The target is an ASCH domain-containing protein from the Bacteroidota/Chlorobiota group.

Target sequence: METLDFETNWNGGKLNMDCFTTFRLHNPKKYAVGNSLIISLKGTPIKEAIIMQIKKVKLSEVNEFMAHIDTGYNREEFAKIVKKMYKNIENIENQDFDFMLLKTTRKIPTLFEKD

Starting minibinder: EIEELKRLVAEFEGHSDELVPIGYIHLKSAVDELPGMSKKRRRREIKRLRKLIKLNQEYVKEVEAKEAAEAQ

Structure prediction before any mutation:
Amino acid sequence: METLDFETNWNGGKLNMDCFTTFRLHNPKKYAVGNSLIISLKGTPIKEAIIMQIKKVKLSEVNEFMAHIDTGYNREEFAKIVKKMYKNIENIENQDFDFMLLKTTRKIPTLFEKD
Amino acid sequence: EIEELKRLVAEFEGHSDELVPIGYIHLKSAVDELPGMSKKRRRREIKRLRKLIKLNQEYVKEVEAKEAAEAQ
């Protein structure tokens, strides 16, 4: 089971919600519908989630809904964030990204799981 | 309030564009979590969800307008 790392709990705490989104460089082996991931916040595993849906997009195809639901920022600010995160990648505008919907499947013991 | 949000979100069900179903599933789940929130957090979340619902409605209108233009 692979790990999906987050540096911040975007959008007022999206990682605390049952369903949440993420936006990552295209990786069809790691990101496929039905795959389970360990969700980590600042290096600490917090829960497990399953990928419910994926939409493959280029950065230019991100609209205001995607930007706001994923980060709480508008499309312009979202694009700046992505470019900063992937500043070492040439032709970022031509790269495919996975916009993913995830659903929480299991909370990790640091959230006091009884079982 | 919560029932109004449920009705608005339900209008996104069944759309063929791939982004609309993602929005639908996410928004429906978020609305279903509202009763379990504190009063203060719930009010903040309702504001956020109304904005997201409006943005998704605008996207649906754009898709429908494009499809109508292509049909002419």

All structures and outcomes here are computed by a structure prediction model rather than measured, and real binding may differ.

The first variant combines L19V, S29F, E33Y and R48M, and its predicted binding is much weaker. In the starting design, the binder's Leu19 rests against the target's Lys55, Met66 and Phe99, while Ser29 meets the target's Cys19, Glu33 hydrogen-bonds to the backbone of its Asp18, and Arg48 touches its Asn11. The model cannot place the variant reliably, so the loss cannot be traced to one swap. The start remains the working design.

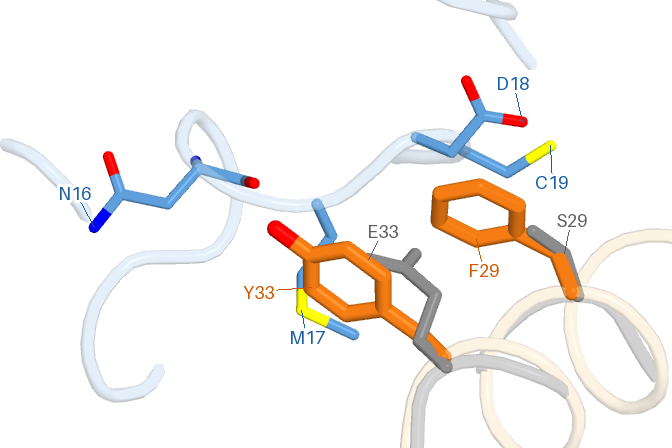
E33Y and S29F, laid onto the earlier pose near the target's Met17, Asp18 and Cys19, with old side chains gray, new ones orange and target residues blue. In every panel, a dashed line is a polar contact in that particular model; the text follows the consensus of the predictions, so the two can differ.

E18S, in the binder's second helix, leaves predicted binding about the same. Glu18 forms a salt bridge with the target's Lys55, which the short, neutral serine only grazes, and the binder's Ile22 picks up the target's Leu101. The charge pair seems to contribute little, perhaps because water competes for it. The swap is not kept.

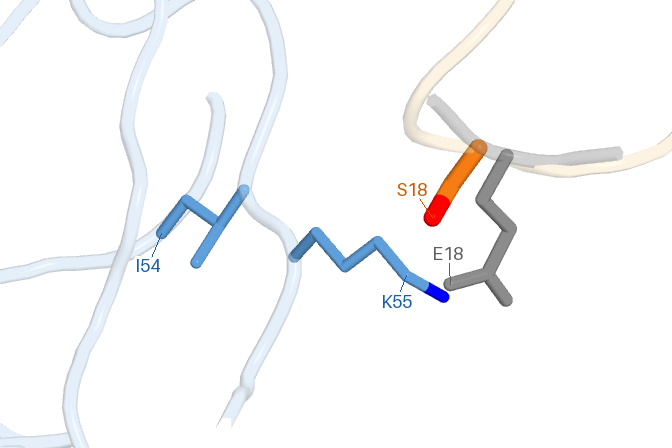
E18S beside the target's Ile54 and Lys55.

Together, E18Y, E45D, L52D and L55F are predicted to impair binding and are dropped. In the binder's third helix, Leu52 normally lies against the target's His68 and Ile69, and Leu55 against its Glu64, Phe65 and His68. Aspartate at 52 would push a charge toward a largely nonpolar surface, a plausible cost, but the variant's position is too uncertain to check this.

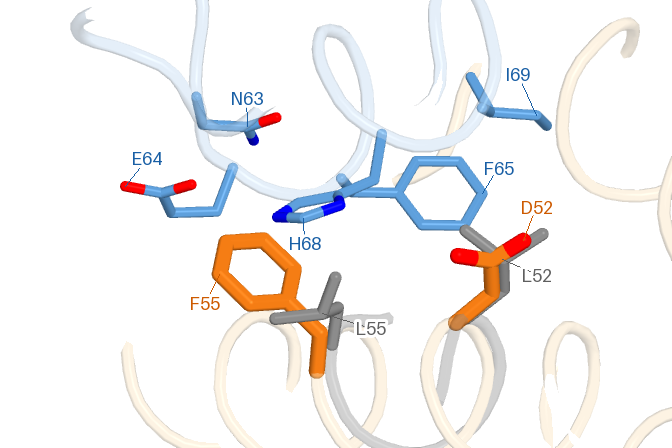
L55F and L52D, laid onto the earlier pose near the target's Glu64, Phe65, His68 and Ile69.

With I22V, H26D, K51S and L55W, the modelled interaction gets much weaker. The binder's Ile22 ordinarily touches the target's Gln53 and Phe99, His26 sits among its Phe20, Ile69 and Leu101, and Lys51 reaches its His68. Replacing a ring with a carboxylate in the greasy site around position 26 is likely to be costly, though no dependable structure emerges to confirm it. The working design is unchanged.

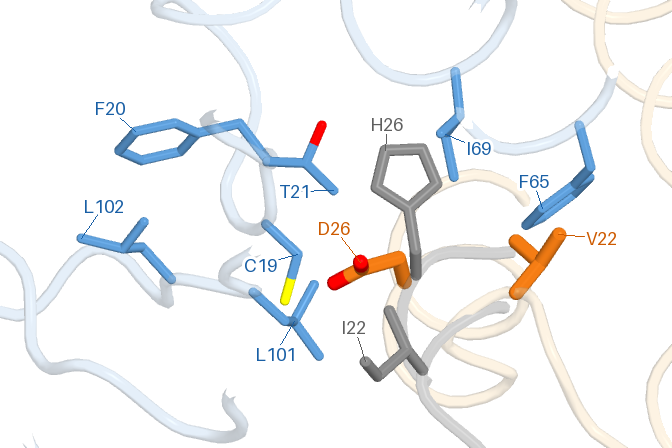
H26D and I22V, laid onto the earlier pose near the target's Phe20, Ile69 and Leu101.

A variant carrying I22Y, S29F and L55A ranks far worse and is set aside. Tyrosine may be too bulky for the space Ile22 fills by the target's Phe99, and alanine is probably too short to cover the target's helix as Leu55 does. Both ideas are tentative, since the model again settles on no clear binding mode.

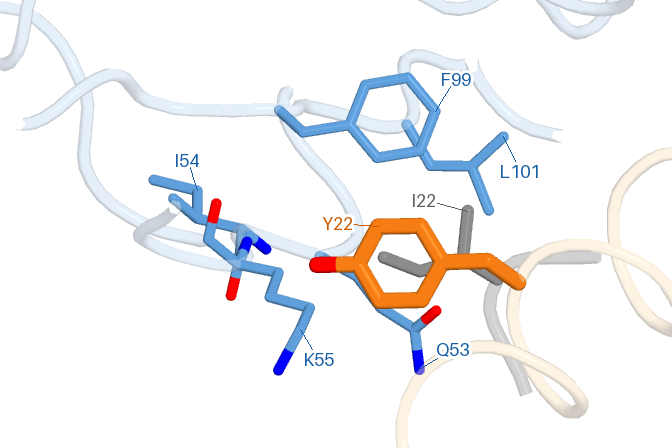
I22Y near the target's Gln53, Phe99 and Leu101.

E18V makes no real difference to predicted binding and is not adopted. Valine gives up the salt bridge and only brushes the target's Gln53, Ile54 and Lys55, while the binder's Ile22 again gains the target's Leu101. As with serine, the negative charge looks dispensable.

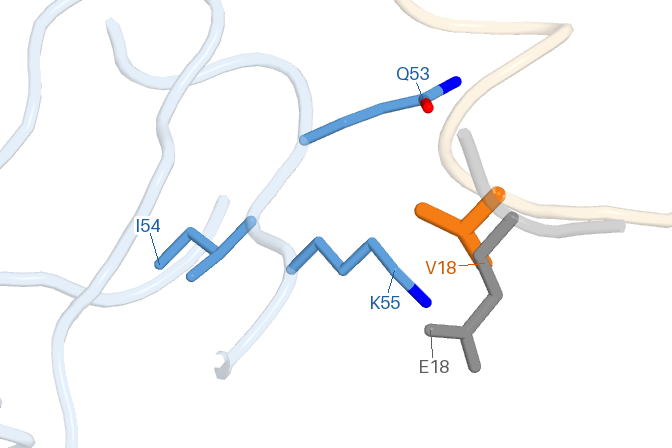
E18V alongside the target's Gln53, Ile54 and Lys55.

N56F, in the third helix, is predicted to strengthen binding. Asparagine already touches the target's Phe65, and phenylalanine keeps that partner while offering a broad nonpolar ring in place of a polar amide, which probably makes the better match. The binder's Glu18 also settles against the target's Lys55, and Ile22 against its Leu101. Phe56 enters the working design.

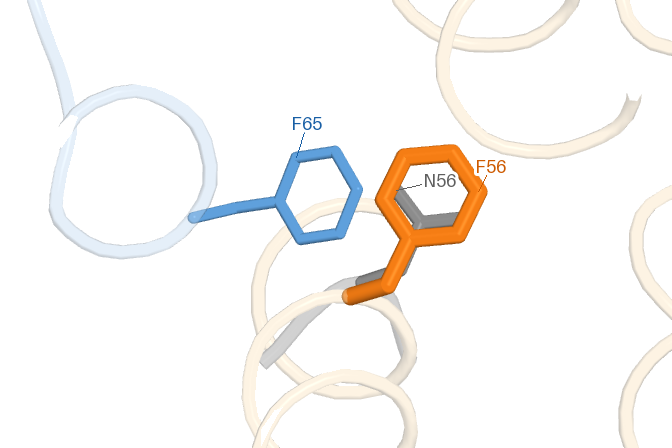
N56F next to the target's Phe65.

The combination of H26Y, S29F, E45M and Y59T ranks better, and all four are carried forward. Tyr26 retains histidine's contacts with the target's Phe20, Ile69 and Leu101 and adds its Cys19. Phe29 extends to the target's Lys103, Met45 lies against its Met17, and Thr59 hydrogen-bonds to its Asn63, which the old tyrosine hardly reached. The binder's Asp17 also gains a salt bridge to the target's Lys55, and Arg48 a hydrogen bond to its Asn11, although Glu33 now sits near the like charge of its Asp18. Added nonpolar coverage and new polar bonds may both help, but the gain belongs to the group.

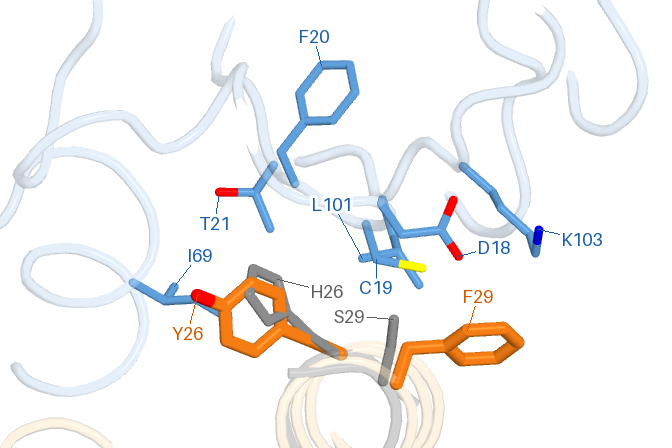
H26Y and S29F among the target's Cys19, Phe20, Ile69, Leu101 and Lys103.

L19Y, R48L and L55F are predicted to weaken binding sharply, and none is retained. Tyr19 makes no lasting contact where leucine met the target's Lys55, Met66 and Phe99. Leu48 cannot hydrogen-bond to the target's Asn11, while the binder's Phe55 keeps the same partners as before. Tyr26 also loses the target's Phe20 and Thr59 its hydrogen bond, suggesting a disturbance that spreads across both helices.

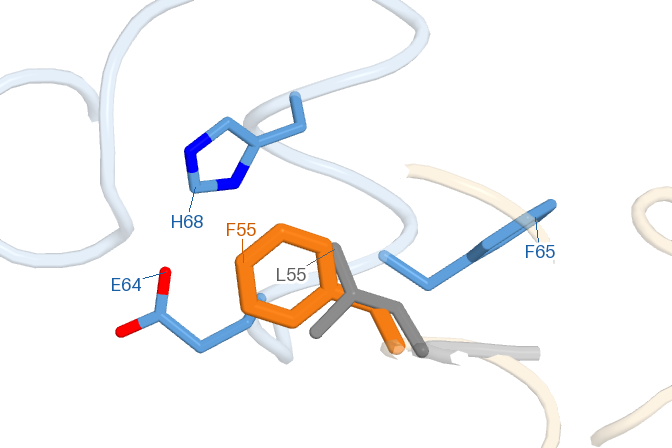
L55F against the target's Glu64, Phe65 and His68.

Predicted binding is far weaker with E18R, I22T, T59I and E62V, so the working design stands. Arg18 brings a positive charge close to the target's Lys55. Thr22 forms hydrogen bonds with the target's Gln53 but lets go of its Leu101, and Ile59 trades the hydrogen bond to its Asn63 for simple contact there and with Phe65. Val62 stays clear of the target. The binder's Leu19 and Tyr26 lose the target's Phe99 and Phe20 respectively, and the new polar bonds apparently cannot make up for the changes.

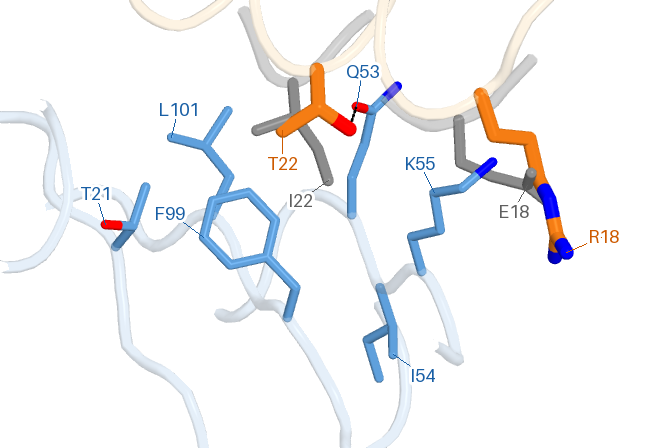
I22T and E18R near the target's Gln53, Lys55, Phe99 and Leu101.

L19N, Y26L and R48Q make the modelled interaction much weaker and are discarded. The polar Asn19 only skims the target's Lys55 and Asn63, abandoning its Met66 and Phe99. Leu26 holds most of tyrosine's partners but misses the target's Cys19, and Gln48 loses its Asn11. The polar links from the binder's Asp17 and Thr59 also disappear. Lost hydrophobic contact at 19 is a likely contributor, though it is not tested alone.

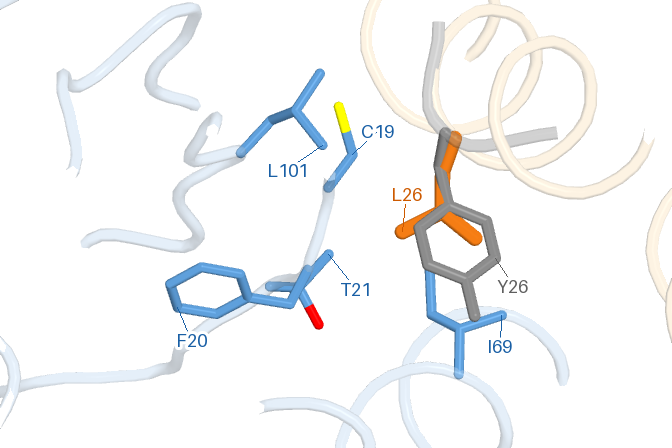
Y26L near the target's Cys19, Phe20, Ile69 and Leu101.

E18D ranks about level with the working design and is not taken up. The shorter acid still leans on the target's Lys55, and the binder's Leu52 gains contact with the target's Phe65. Position 18 evidently tolerates several smaller side chains.

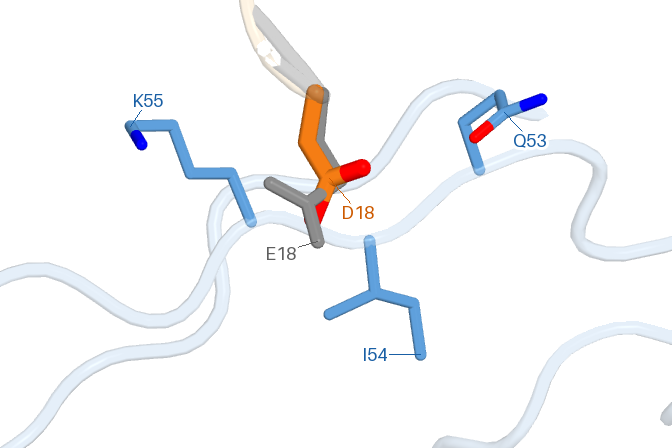
E18D beside the target's Gln53, Ile54 and Lys55.

P21I, in the second helix, is predicted to improve binding greatly and joins the working design. Both residues touch the target's Gln53, and the binder's Asp17 actually loses its salt bridge, so the contacts do not explain the gain. One possibility lies in the backbone: proline lacks the amide hydrogen used in helical hydrogen bonds, and isoleucine may steady the helix that carries Leu19, Ile22 and Tyr26.

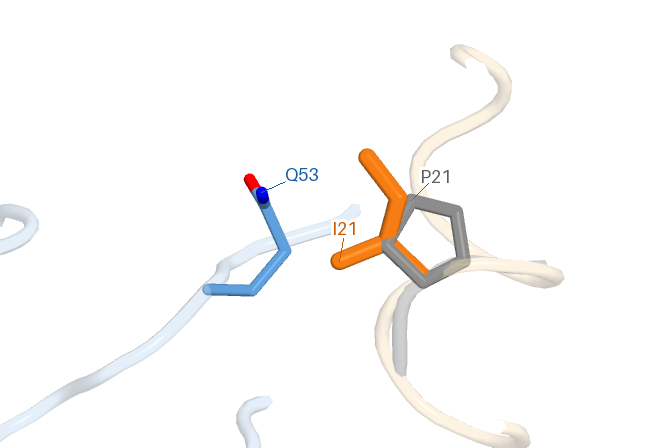
P21I next to the target's Gln53.

With F29S, M45E and K66R, predicted binding is stronger, and the working design takes all three. The first two restore starting residues: Ser29 keeps the target's Cys19 but not its Lys103, and Glu45 scarcely reaches its Met17. Arg66 approaches the like-charged target Lys55, which would not normally help. Elsewhere, the binder's Asp17 recovers its salt bridge, Ile22 and Leu27 gain the target's Ile54 and Phe65 respectively, and Glu33 escapes repulsion from its Asp18. A small reseating of the binder may be responsible. Phe29 and Met45 are evidently not required here.

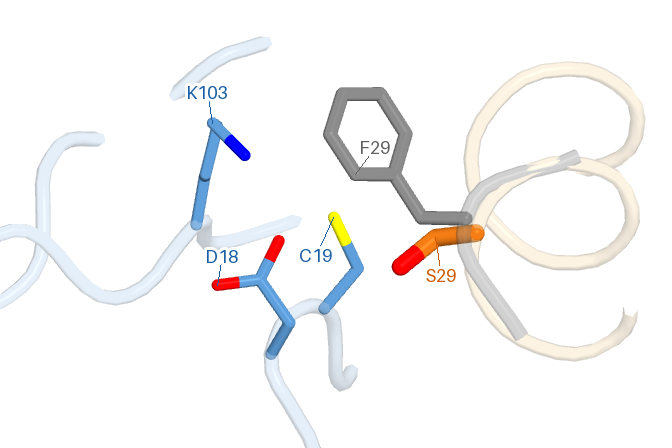
F29S near the target's Asp18, Cys19 and Lys103.

The variant with I21T, L27T and F56Y ranks far worse and is rejected. Thr21 makes only faint contact with the target's Gln53, and Thr27 no longer reaches its Phe65, although Tyr56 still does. Each swap adds a hydroxyl at a nonpolar position, and threonine is a poorer helix former than either residue it replaces, so both packing and helix stability may suffer.

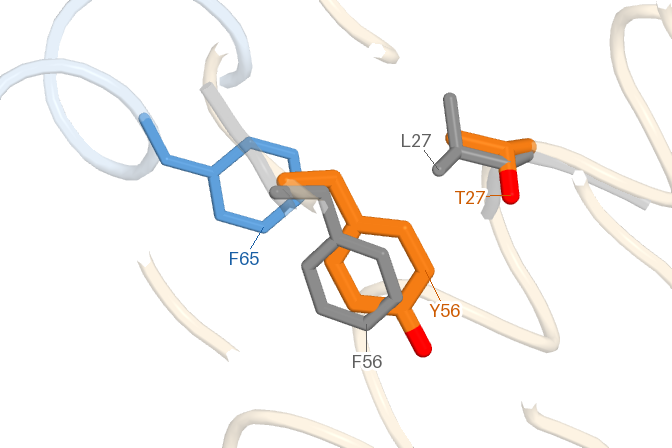
F56Y and L27T around the target's Phe65.

G23P is predicted to impair binding severely, and glycine stays. Proline makes fuller contact with the target's Phe65 than glycine does, yet the binder's Leu19 loses the target's Phe99, Glu18 loses its Gln53, and the Asp17 salt bridge breaks. Proline probably distorts the second helix or crowds the interface. An added contact is no guarantee of a better design.

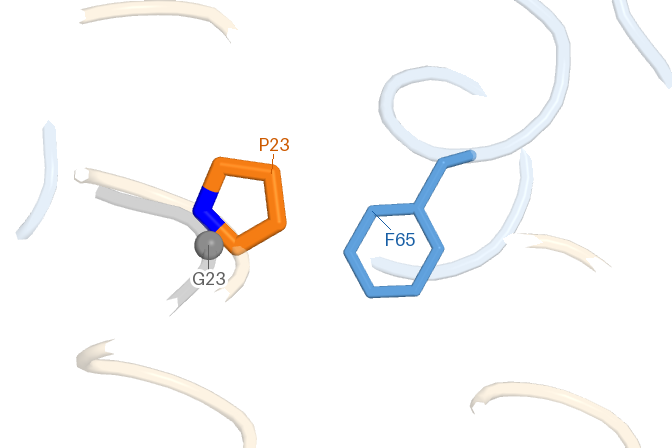
G23P beside the target's Phe65.

The modelled interaction gets far weaker with L19V, L27I and R48S, which are left behind. Val19 still meets the target's Lys55 and Met66 but falls short of its Phe99. Ile27 preserves the contact with the target's Phe65, and Ser48 gives up contacts that were already marginal. Valine's shorter reach is a reasonable suspect, as is placing two beta-branched residues in a helix.

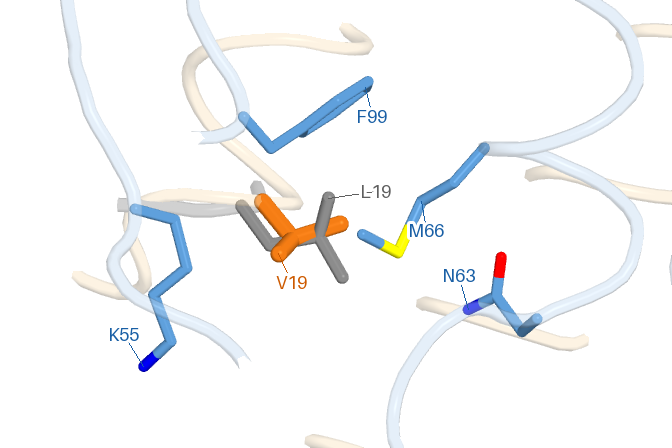
L19V near the target's Lys55, Met66 and Phe99.

L19Y, I21M and A30S are predicted to weaken binding, leaving the working design as it is. This time Tyr19 does engage, touching the target's Lys55, Phe65 and Met66 and hydrogen-bonding to its Asn63, but it misses Phe99. Met21 and Ser30 keep their predecessors' partners. The binder's Tyr26, Leu55 and Thr59 lose, respectively, the target's Phe20, its His68 and the hydrogen bond to its Asn63, so the larger ring may be accommodated at the expense of the overall fit.

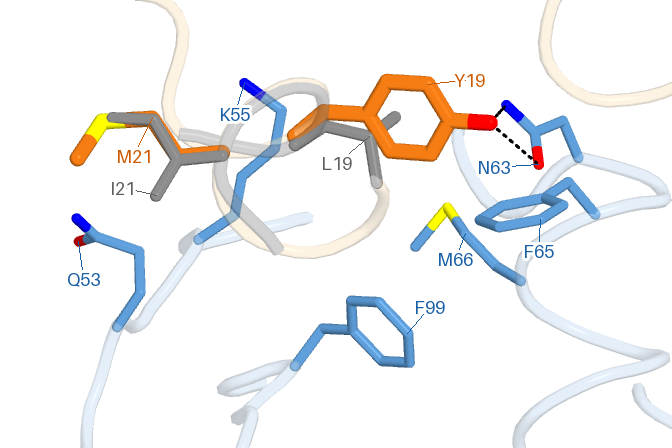
L19Y and I21M near the target's Gln53, Lys55, Asn63, Phe65, Met66 and Phe99.

For D17S, I22V, A30K and E45T, predicted binding is much weaker, and the swaps are not kept. Ser17, in a binder loop, forfeits the salt bridge to the target's Lys55, and the smaller Val22 loses its Ile54 and Phe99. Lys30 gains contact with the target's Met17 as Thr45 leaves it. Since P21I lost the same salt bridge and still ranked far better, the shrinkage at 22 looks the likelier cause.

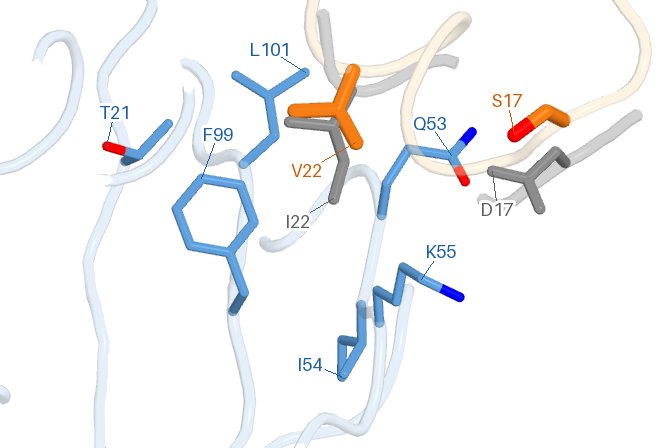
I22V and D17S near the target's Gln53, Ile54, Lys55, Phe99 and Leu101.

The best design overall carries P21I, H26Y, N56F, Y59T and K66R. It ranks far better than the start, and its interface is predicted with confidence.

Final sequence: EIEELKRLVAEFEGHSDELVIIGYIYLKSAVDELPGMSKKRRRREIKRLRKLIKLFQETVKEVEAREAAEAQ

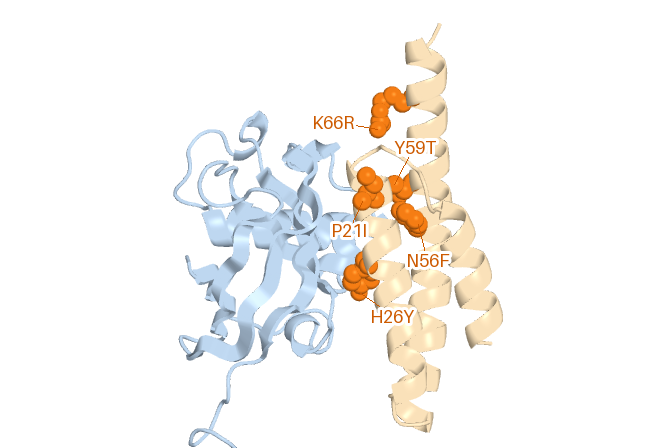
The final complex, with the target pale blue, the binder pale orange and side chains that differ from the start as orange spheres.

The predictions favor a binder that covers this target's hydrophobic surface with two well-formed helices. On the second helix, that means leucine at 19 and isoleucine at 22 to reach the target's Phe99, and an aromatic such as tyrosine at 26 against its Phe20, Ile69 and Leu101. Around the target's Phe65, His68 and Ile69, they favor leucines at binder positions 27, 52 and 55 and phenylalanine at 56, with Thr59 hydrogen-bonding to the target's Asn63. The best-isolated gains are Phe56 and Ile21, whereas position 18 needs no negative charge.

The predictions argue against proline at 21 or 23, and against charged or small polar residues on the hydrophobic face. Every variant that replaces the binder's Leu19, Ile22 or Leu55, with something larger or smaller, ranks worse, although always in company with other swaps, so those side chains are best left as they are.